# A minibinder at the tryptophan tail of a NIPSNAP domain-containing protein

A tryptophan ends the chain of the target, a NIPSNAP domain-containing protein, and offers its broad ring to a 63-residue helical minibinder.

Target sequence: MKYLVSSVLLAVISMSVNAQEYEVRSEFMYCKLNEGKAIADAIADSKRYGAFSKSEGTKYMQAVLTPMHAGDASEYDYIVWGTWPDGEAMYEEWGSFANNYPSYLAEKHPNASSAGSCHTTIAVFNAGVTHTRIPAEERDLRQPFQFARCSLKEGASIESLYAAAEKNKAQTDAAGFKGWGIHYFFPYLGFEKDLPYDFVQMNHWYSFEARGDMANKWRDFVSKNPEIQGRMEELVSCHSPRSYVGEMTFNNW

Starting binder: SILEEFREVLKSPHSIIKFQELLKKYGLKKVEDEVKKKGTDEEWRAFERLLSILDFFLDYIED

Here is the predicted structure of the unmutated complex.
């Protein structure tokens, strides 16, 4: 009786802590092009992997990101961003890769050669996703991404950050900003001790037109709505912004 | 009810996948209307977060 009651209480407590910011997970692979290869080859490799992932029934997606304004990007030529809807999907896909991909590649693509070599691989929690839709026909194939390194200020949490972002989104939606979204990436695996930031904030636009519209309007908008910046400044400090161009190569979610 | 099924989605550690299944079953508009009208403010915010995730990763989910 005593032990059974304790077990039930622990199970209930565990279930009540299930937060969405711990479901979605991403990985980032930092890659250099092999001799004679181009970004188009990296995109083709990713699409080839997408066919494998689909044939295995694994829930996975990728994008290939190319640095545009990233001052320290001399150590890599592109990034592969891969994402799973939850932890079970992540480990099913890793198992599928580890156990089945070499044979698939040898059988289906015996003459394929790798576009790149990836030397730094990290995994993150993909938390706090907010996006404002635009029609599919208005989206670019290659889309702008911007990453910044951020730290949470004292008293801030992922939940307070997401709540502030939702309030800001309501105001930016009402002002007509569209085709824009934010992801927060918190460390999971592959990070060194004493990381000098808490998370990475990614801004994404579905088109360069949407990005350019925001670039033209943002200063005046925030001058008239100072609470937009004020909410975020109370919670986070961000620095070292870097820009990329990305192509979503496949999505098997 | 749709709302009761949505509440079961929120309790799952696979909420993204189960939300996608719910939208395929009833359509986005019906689920959205039910949660907005009958759900709590917290449940509505959870709906918006799940939809933002799916909207990004699955492009656009509209009936």
């Amino acid at each position: 009786m005593k032990y059974l009651v304790s077990s039930v209480l622990l199970a209930v407590i565990s279930m009540s802590v299930n937060a969405q910011e711990y479901e979605v997970r991403s990985e980032f692979m930092y890659c250099k092009l092999n001799e004679g290869k181009a970004i188009a080859d990296a995109i083709a490799d990713s699409k080839r992997y997408g066919a494998f992932s689909k044939s295995e029934g694994t829930k996975y997606m990728q994008a290939v990101l190319t640095p545009m304004h990233a001052g320290d990007a001399s150590e890599y030529d592109y990034i592969v961003w891969g994402t799973w809807p939850d932890g079970e999907a992540m480990y099913e896909e890793w198992g599928s890769f580890a156990n089945n991909y070499p044979s698939y590649l040898a059988e289906k693509h015996p003459n394929a050669s790798s576009a790149g070599s990836c030397h730094t691989t990290i995994a993150v929690f993909n938390a706090g996703v907010t996006h404002t839709r635009i029609p599919a026909e208005e989206r670019d194939l290659r889309q702008p991404f911007q990453f910044a390194r951020c730290s949470l200020k004292e008293g801030a949490s992922i939940e307070s950050l997401y709540a502030a972002a939702e309030k800001n989104k309501a105001q930016t939606d009402a002002a007509g900003f569209k085709g824009w979204g934010i992801h927060y990436f918190f460390p999971y695996l592959g990070f060194e001790k004493d990381l000098p930031y808490d998370f990475v904030q990614m801004n994404h636009w579905y088109s360069f037109e949407a990005r350019g519209d925001m670039a033209n309007k943002w200063r005046d908008f925030v001058s008239k709505n100072p609470e937009i910046q004020g909410r975020m400044e109370e919670l986070v400090s961000c620095h070292s912004p870097r820009s990329y161009v990305g192509e979503m190569t496949f999505n098997n979610w | 009810s749709i709302l009761e099924e949505f509440r079961e989605v929120l309790k799952s550690p696979h909420s993204i996948i189960k939300f996608q299944e719910l939208l395929k079953k009833y359509g986005l508009k019906k689920v959205e209307d039910e949660v907005k009208k009958k759900g709590t403010d917290e449940e509505w915010r959870a709906f918006e977060r799940l939809l933002s995730i799916l909207d990004f990763f699955l492009d656009y989910i509209e009936d």

Every structure here is computed, and the outcomes come from predictions about the interface rather than from measured affinities.

That tryptophan, W253, touches binder I16 on helix 2, I53 and F57 on helix 4, and L58 just beyond. Binder F56 occupies a neighbouring pocket, while salt bridges lie around the edges. Substitutions always refer to the binder, and each mutant is compared with the parent, the best design so far.

## Helix 4 and the flanking contacts

Under R45I, D55R, F57K and D59L, predicted affinity for the target goes down. In the parent, F57 lies among target M61, W81 and W253, while D55 and D59 pair with target R133 and R139. The mutant cannot be placed reliably, but burying a lysine and stripping the arginines of their acidic partners are both plausible costs.

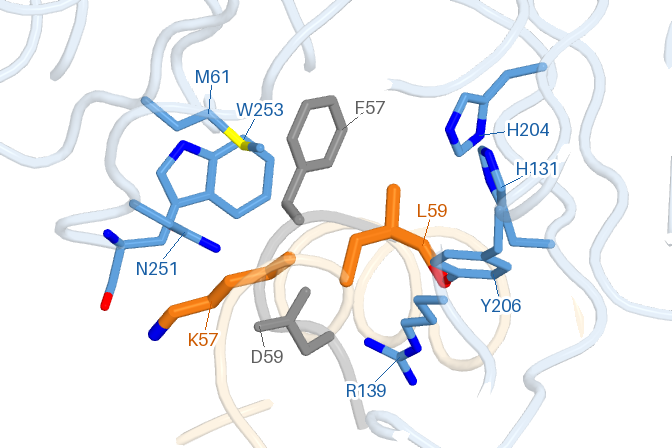
F57K and D59L, with old side chains gray and new ones orange, are shown with target residues in blue, including M61, R139 and W253. The close-ups each come from a single predicted structure, whose polar contacts are dashed; the text follows the consensus of the predictions, so the two can differ.

The sequence containing I16T, D55V, F56S and D59Q is predicted to bind more loosely. Parent I16 rests on target V24, P85 and W253, and F56 fills the pocket lined by target W81, H131, H183, H204 and M248. No dependable complex emerges, though smaller polar side chains would presumably cover these surfaces poorly. The acids at binder 55 and 59 also disappear.

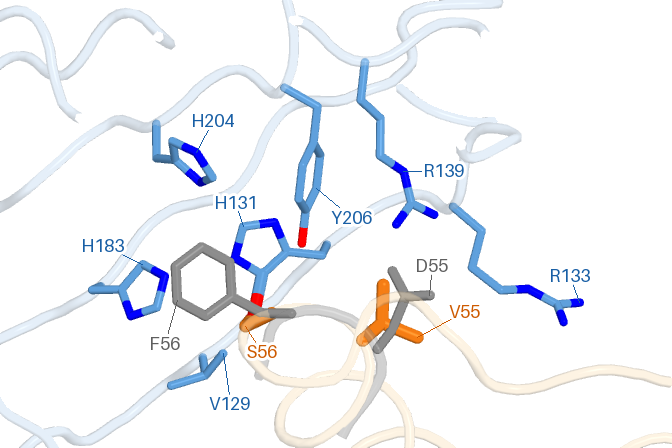
F56S and D55V are shown with target H131, R133, H183 and H204.

In the event of H14Y, L28D, R49W and D59W, affinity is expected to decrease. Parent H14 hydrogen-bonds to target D86 and E88, R49 and D59 pair with target E166 and R139, and L28 has no lasting target contact. Tryptophans cannot keep those salt bridges, but with the new arrangement uncertain, no single substitution can be blamed.

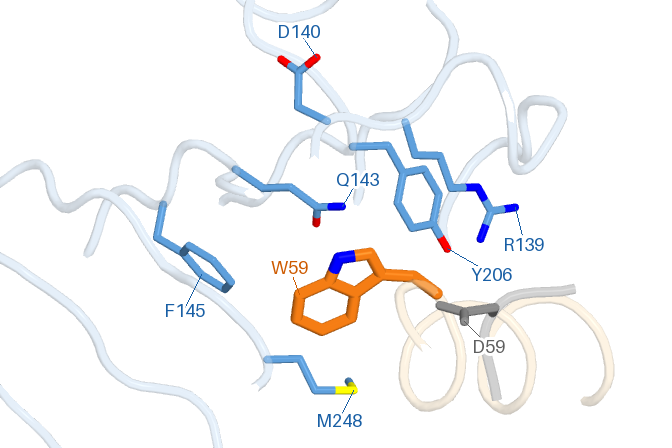
D59W is shown with target R139, Q143 and F145.

Here P13D, H14D and F56N lower predicted binding. The model gives no trustworthy placement. Acids in the binder loop before helix 2 may be repelled by target E23, D86 and E88, and asparagine is a polar stand-in for the pocket's phenyl ring.

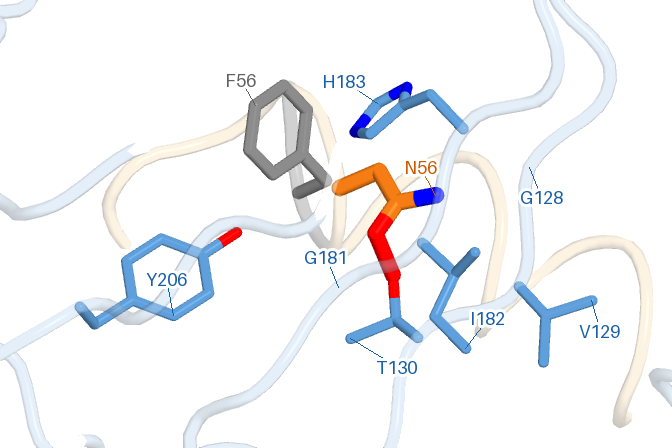
F56N is shown with target V129, T130 and H183.

Under R49H, S52F, D59Y and Y60Q, modelled affinity goes down. Parent S52 only grazes target V129, T130 and H131, and Y60 leans on target R133. The mutant's contacts are unresolved, but phenylalanine may crowd that strand, and the charged groups of binder R49 and D59 are gone.

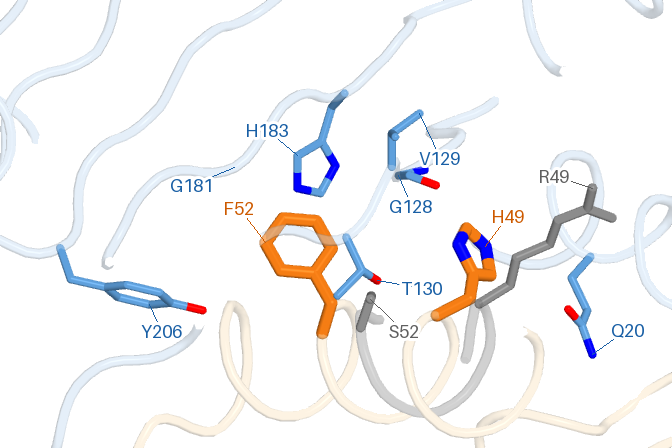
S52F and R49H are shown with target G128, V129 and T130.

The sequence containing H14Y, I16Q, S52T and F56H binds more loosely in the prediction. It too lacks a reliable fit. Polar groups replace nonpolar ones where binder I16 meets target W253 and F56 meets target W81, which could make both patches harder to bury.

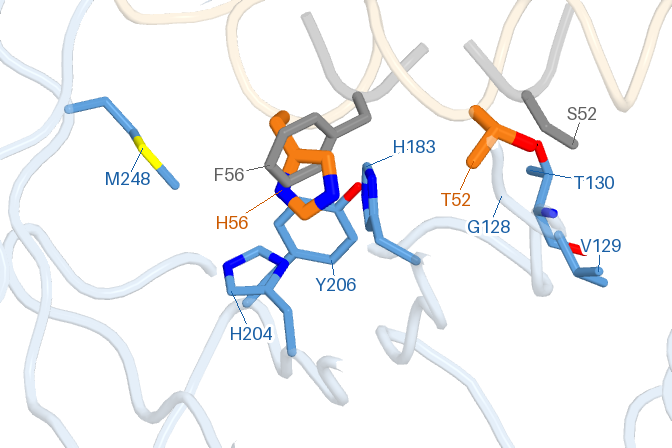
F56H and S52T are shown with target T130, H183 and H204.

In the event of S15K, R49F, S52R and I61W, predicted affinity decreases. Parent S15 hydrogen-bonds to target E23 through both backbone and side chain, whereas I61 has no regular partner. Losing that hydroxyl, losing the binder R49 salt bridge or crowding position 52 could each matter, but the complex is too uncertain to say.

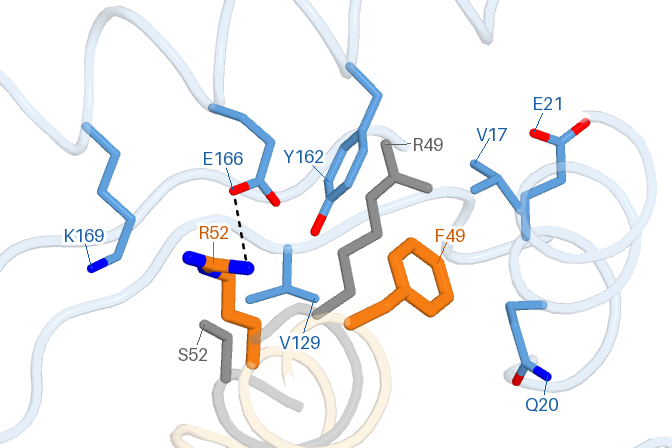
R49F and S52R are shown with target V129, Y162 and E166.

Here P13Y, L50F, F56H and F57W lower computed binding, so the starting design remains the parent. Its P13 skims target E23 and D86, and L50 touches target Q20. With no credible new structure, one can only suggest that histidine is too polar for the pocket, or tryptophan too large beside target M61 and T83.

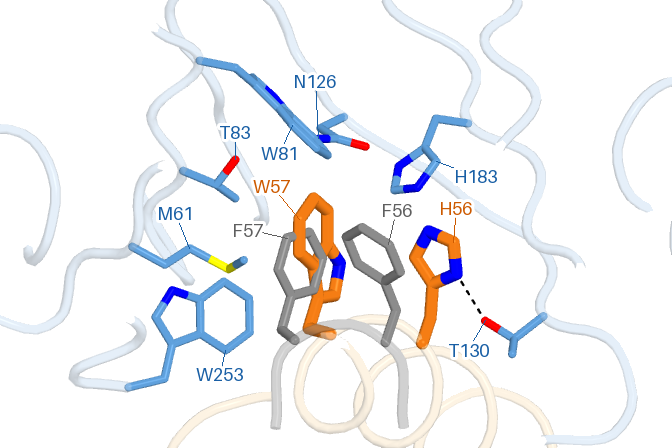
F57W and F56H are shown with target M61, W81, H183 and W253.

## Helix 2 and the strand beside the pocket

Under I17L, Q20K, S52A and F56M, predicted affinity goes up sharply, and this mutant becomes the parent. Binder L17 keeps the contacts with target K59 and P85, while K20 hydrogen-bonds to the backbone of target W253. Binder A52 settles against target G128 and H131, and its backbone bonds to target H183. Binder M56 gives up target H131 but reaches F145 and M202, and binder E48 gains a salt bridge to target K169.

A small alanine and a flexible, nonpolar methionine may let helix 4 seat more closely, although the credit belongs to the whole set.

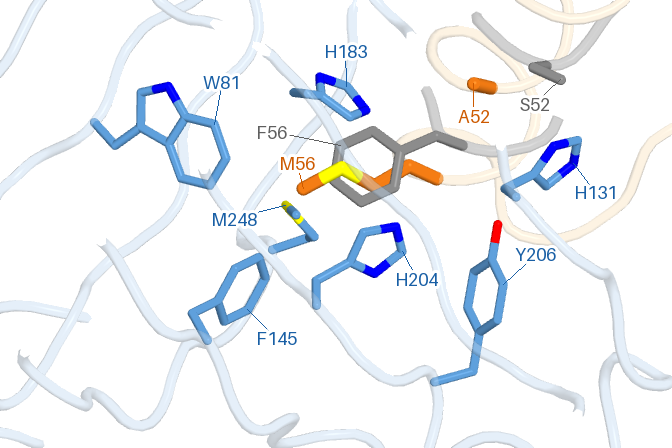
F56M and S52A are shown with target W81, H131, F145 and H183.

The sequence containing S15D, A46M and L51I is predicted to bind far more loosely. Binder position 46 still has no lasting contact, and 51 still touches target H131. Binder D15, however, loses serine's hydrogen bonds to target E23, and the backbone bond from neighbouring I16 goes too. The likeliest cause is an acid repelling the glutamate that caps the start of helix 2.

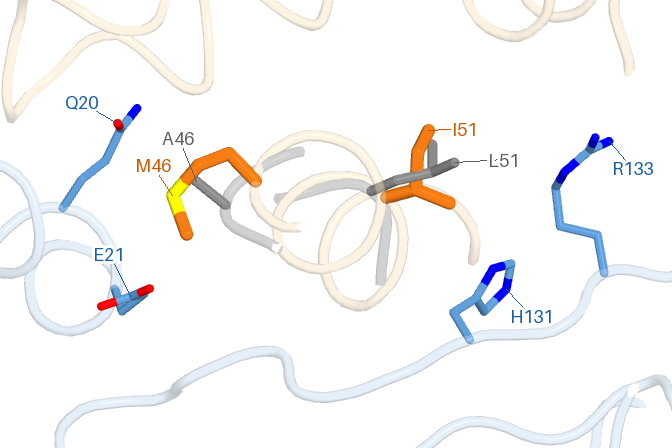
L51I and A46M are shown with target Q20, E21, H131 and R133.

In the event of L10E, S15P and L51K, affinity is expected to decrease steeply. Binder P15 rests on target Y22, which E10 merely brushes, and the bonds from positions 15 and 16 to target E23 vanish again. Proline has neither a hydroxyl nor a backbone NH to donate. Binder K51 also draws back from target H131, and a regained salt bridge between binder D59 and target R139 apparently cannot compensate.

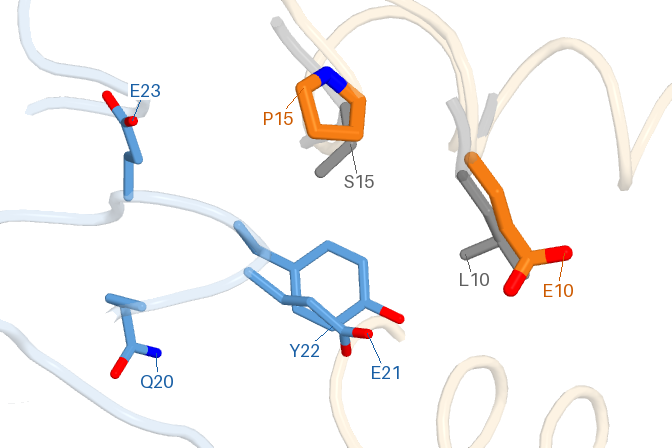
S15P and L10E are shown with target Q20, Y22 and E23.

Here K20E, E48K and A52Y greatly lower predicted binding, leaving no dependable placement. The charge reversals would set an acid by the target's terminal W253 and a lysine by target K169. Tyrosine probably also overfills the space where alanine meets target G128 and H131.

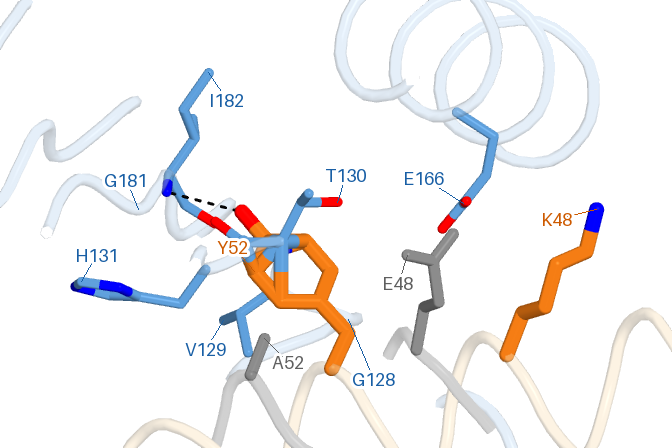
A52Y and E48K are shown with target G128, H131 and E166.

## Helix 4 and its trailing loop

Under L17I, A52S and L58E, modelled affinity goes down a long way. Binder I17 keeps the same partners. Binder S52 hydrogen-bonds to the backbone of target H131 but loses G128 and H183, and binder R49 leaves target G128 and V129, suggesting a shifted helix. Binder E58 bonds to target Q143. Since other contacts are gained as well, the structure does not fully explain so large a drop.

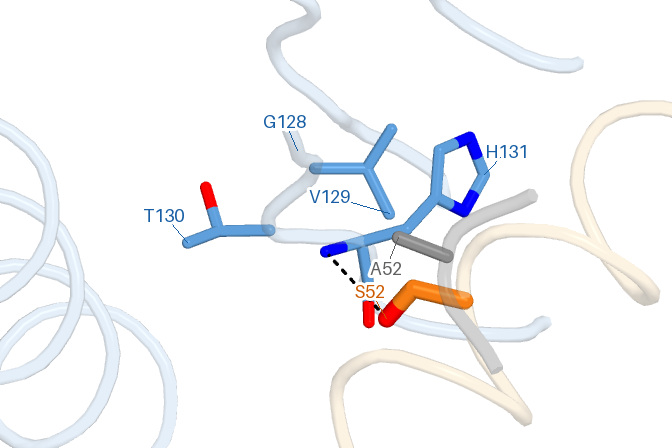
A52S is shown with target G128, V129, T130 and H131.

The sequence containing R49K, L54I and D59M is predicted to bind about as tightly as the parent, which is retained. Binder K49 stays on target G128 and Y162, trading N18 and V129 for a salt bridge to E21. Binder I54 loses target W253, and M59 only skims target A136, R139 and Q143. These changes may be minor, or may cancel.

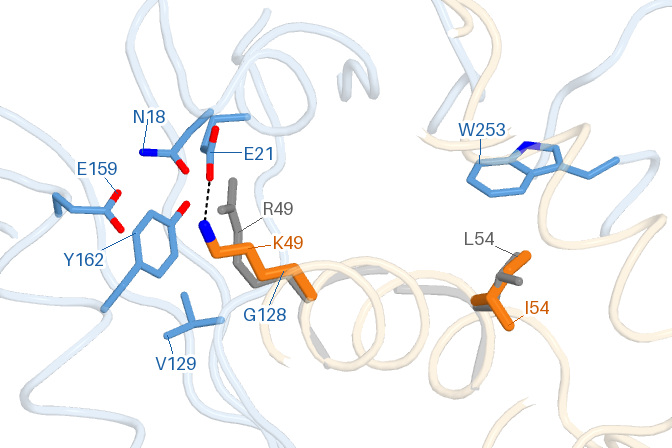
R49K and L54I are shown with target E21, G128, Y162 and W253.

In the event of L51F, L58F and D59P, affinity is expected to increase, and the substitutions are kept. Binder F51 spans target H131 and R133, where leucine reaches only the histidine. Binder F58 lies against target N251 and W253, and P59 against target A136 and R139, both replacing glancing contacts. Broader packing plausibly outweighs the losses: the binder's E48 salt bridge, its A52 backbone bond and the contact of F57 with target W81.

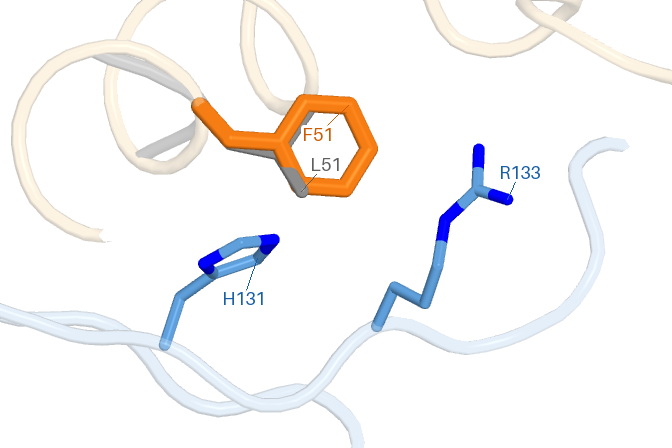
L51F is shown with target H131 and R133.

## The whole interface

The best design carries I17L, Q20K, L51F, S52A, F56M, L58F and D59P, and is predicted to bind far better than the start.

Final binder: SILEEFREVLKSPHSILKFKELLKKYGLKKVEDEVKKKGTDEEWRAFERLFAILDMFFPYIED

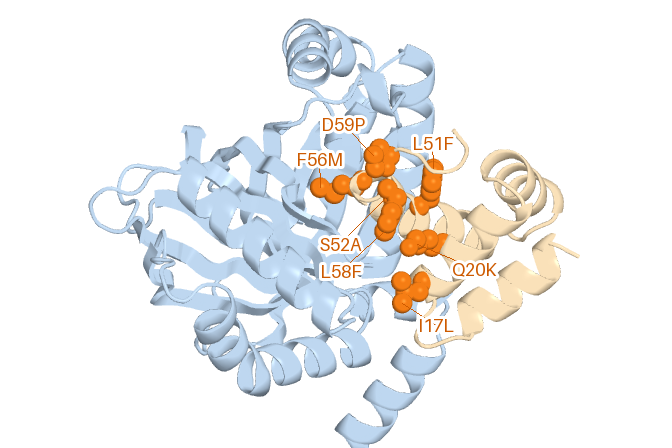
The final complex is shown with the target pale blue, the binder pale orange and the side chains that differ from the start as orange spheres.

Because the substitutions come in groups, preferences at single positions are inferences. The predictions favor a nonpolar core, with a flexible methionine at binder 56 reaching target F145 and M202, and phenylalanine at 57 beside target M61. Around target W253 they favor nonpolar side chains at binder 16, 17 and 58, plus a lysine at 20 to bond with its backbone.

Along the target strand bearing G128 and H131, they favor a small alanine at binder 52 and an aromatic ring at 51. Serine at binder 15 holds target E23, and aspartate at 55 pairs with target R133 and R139. Binder 59 needs no charge and accepts proline.

The changes to avoid are polar or charged residues at binder 16, 56 and 57, anything larger than alanine at 52, and substitutions at 15 that break the hydrogen bonds to target E23.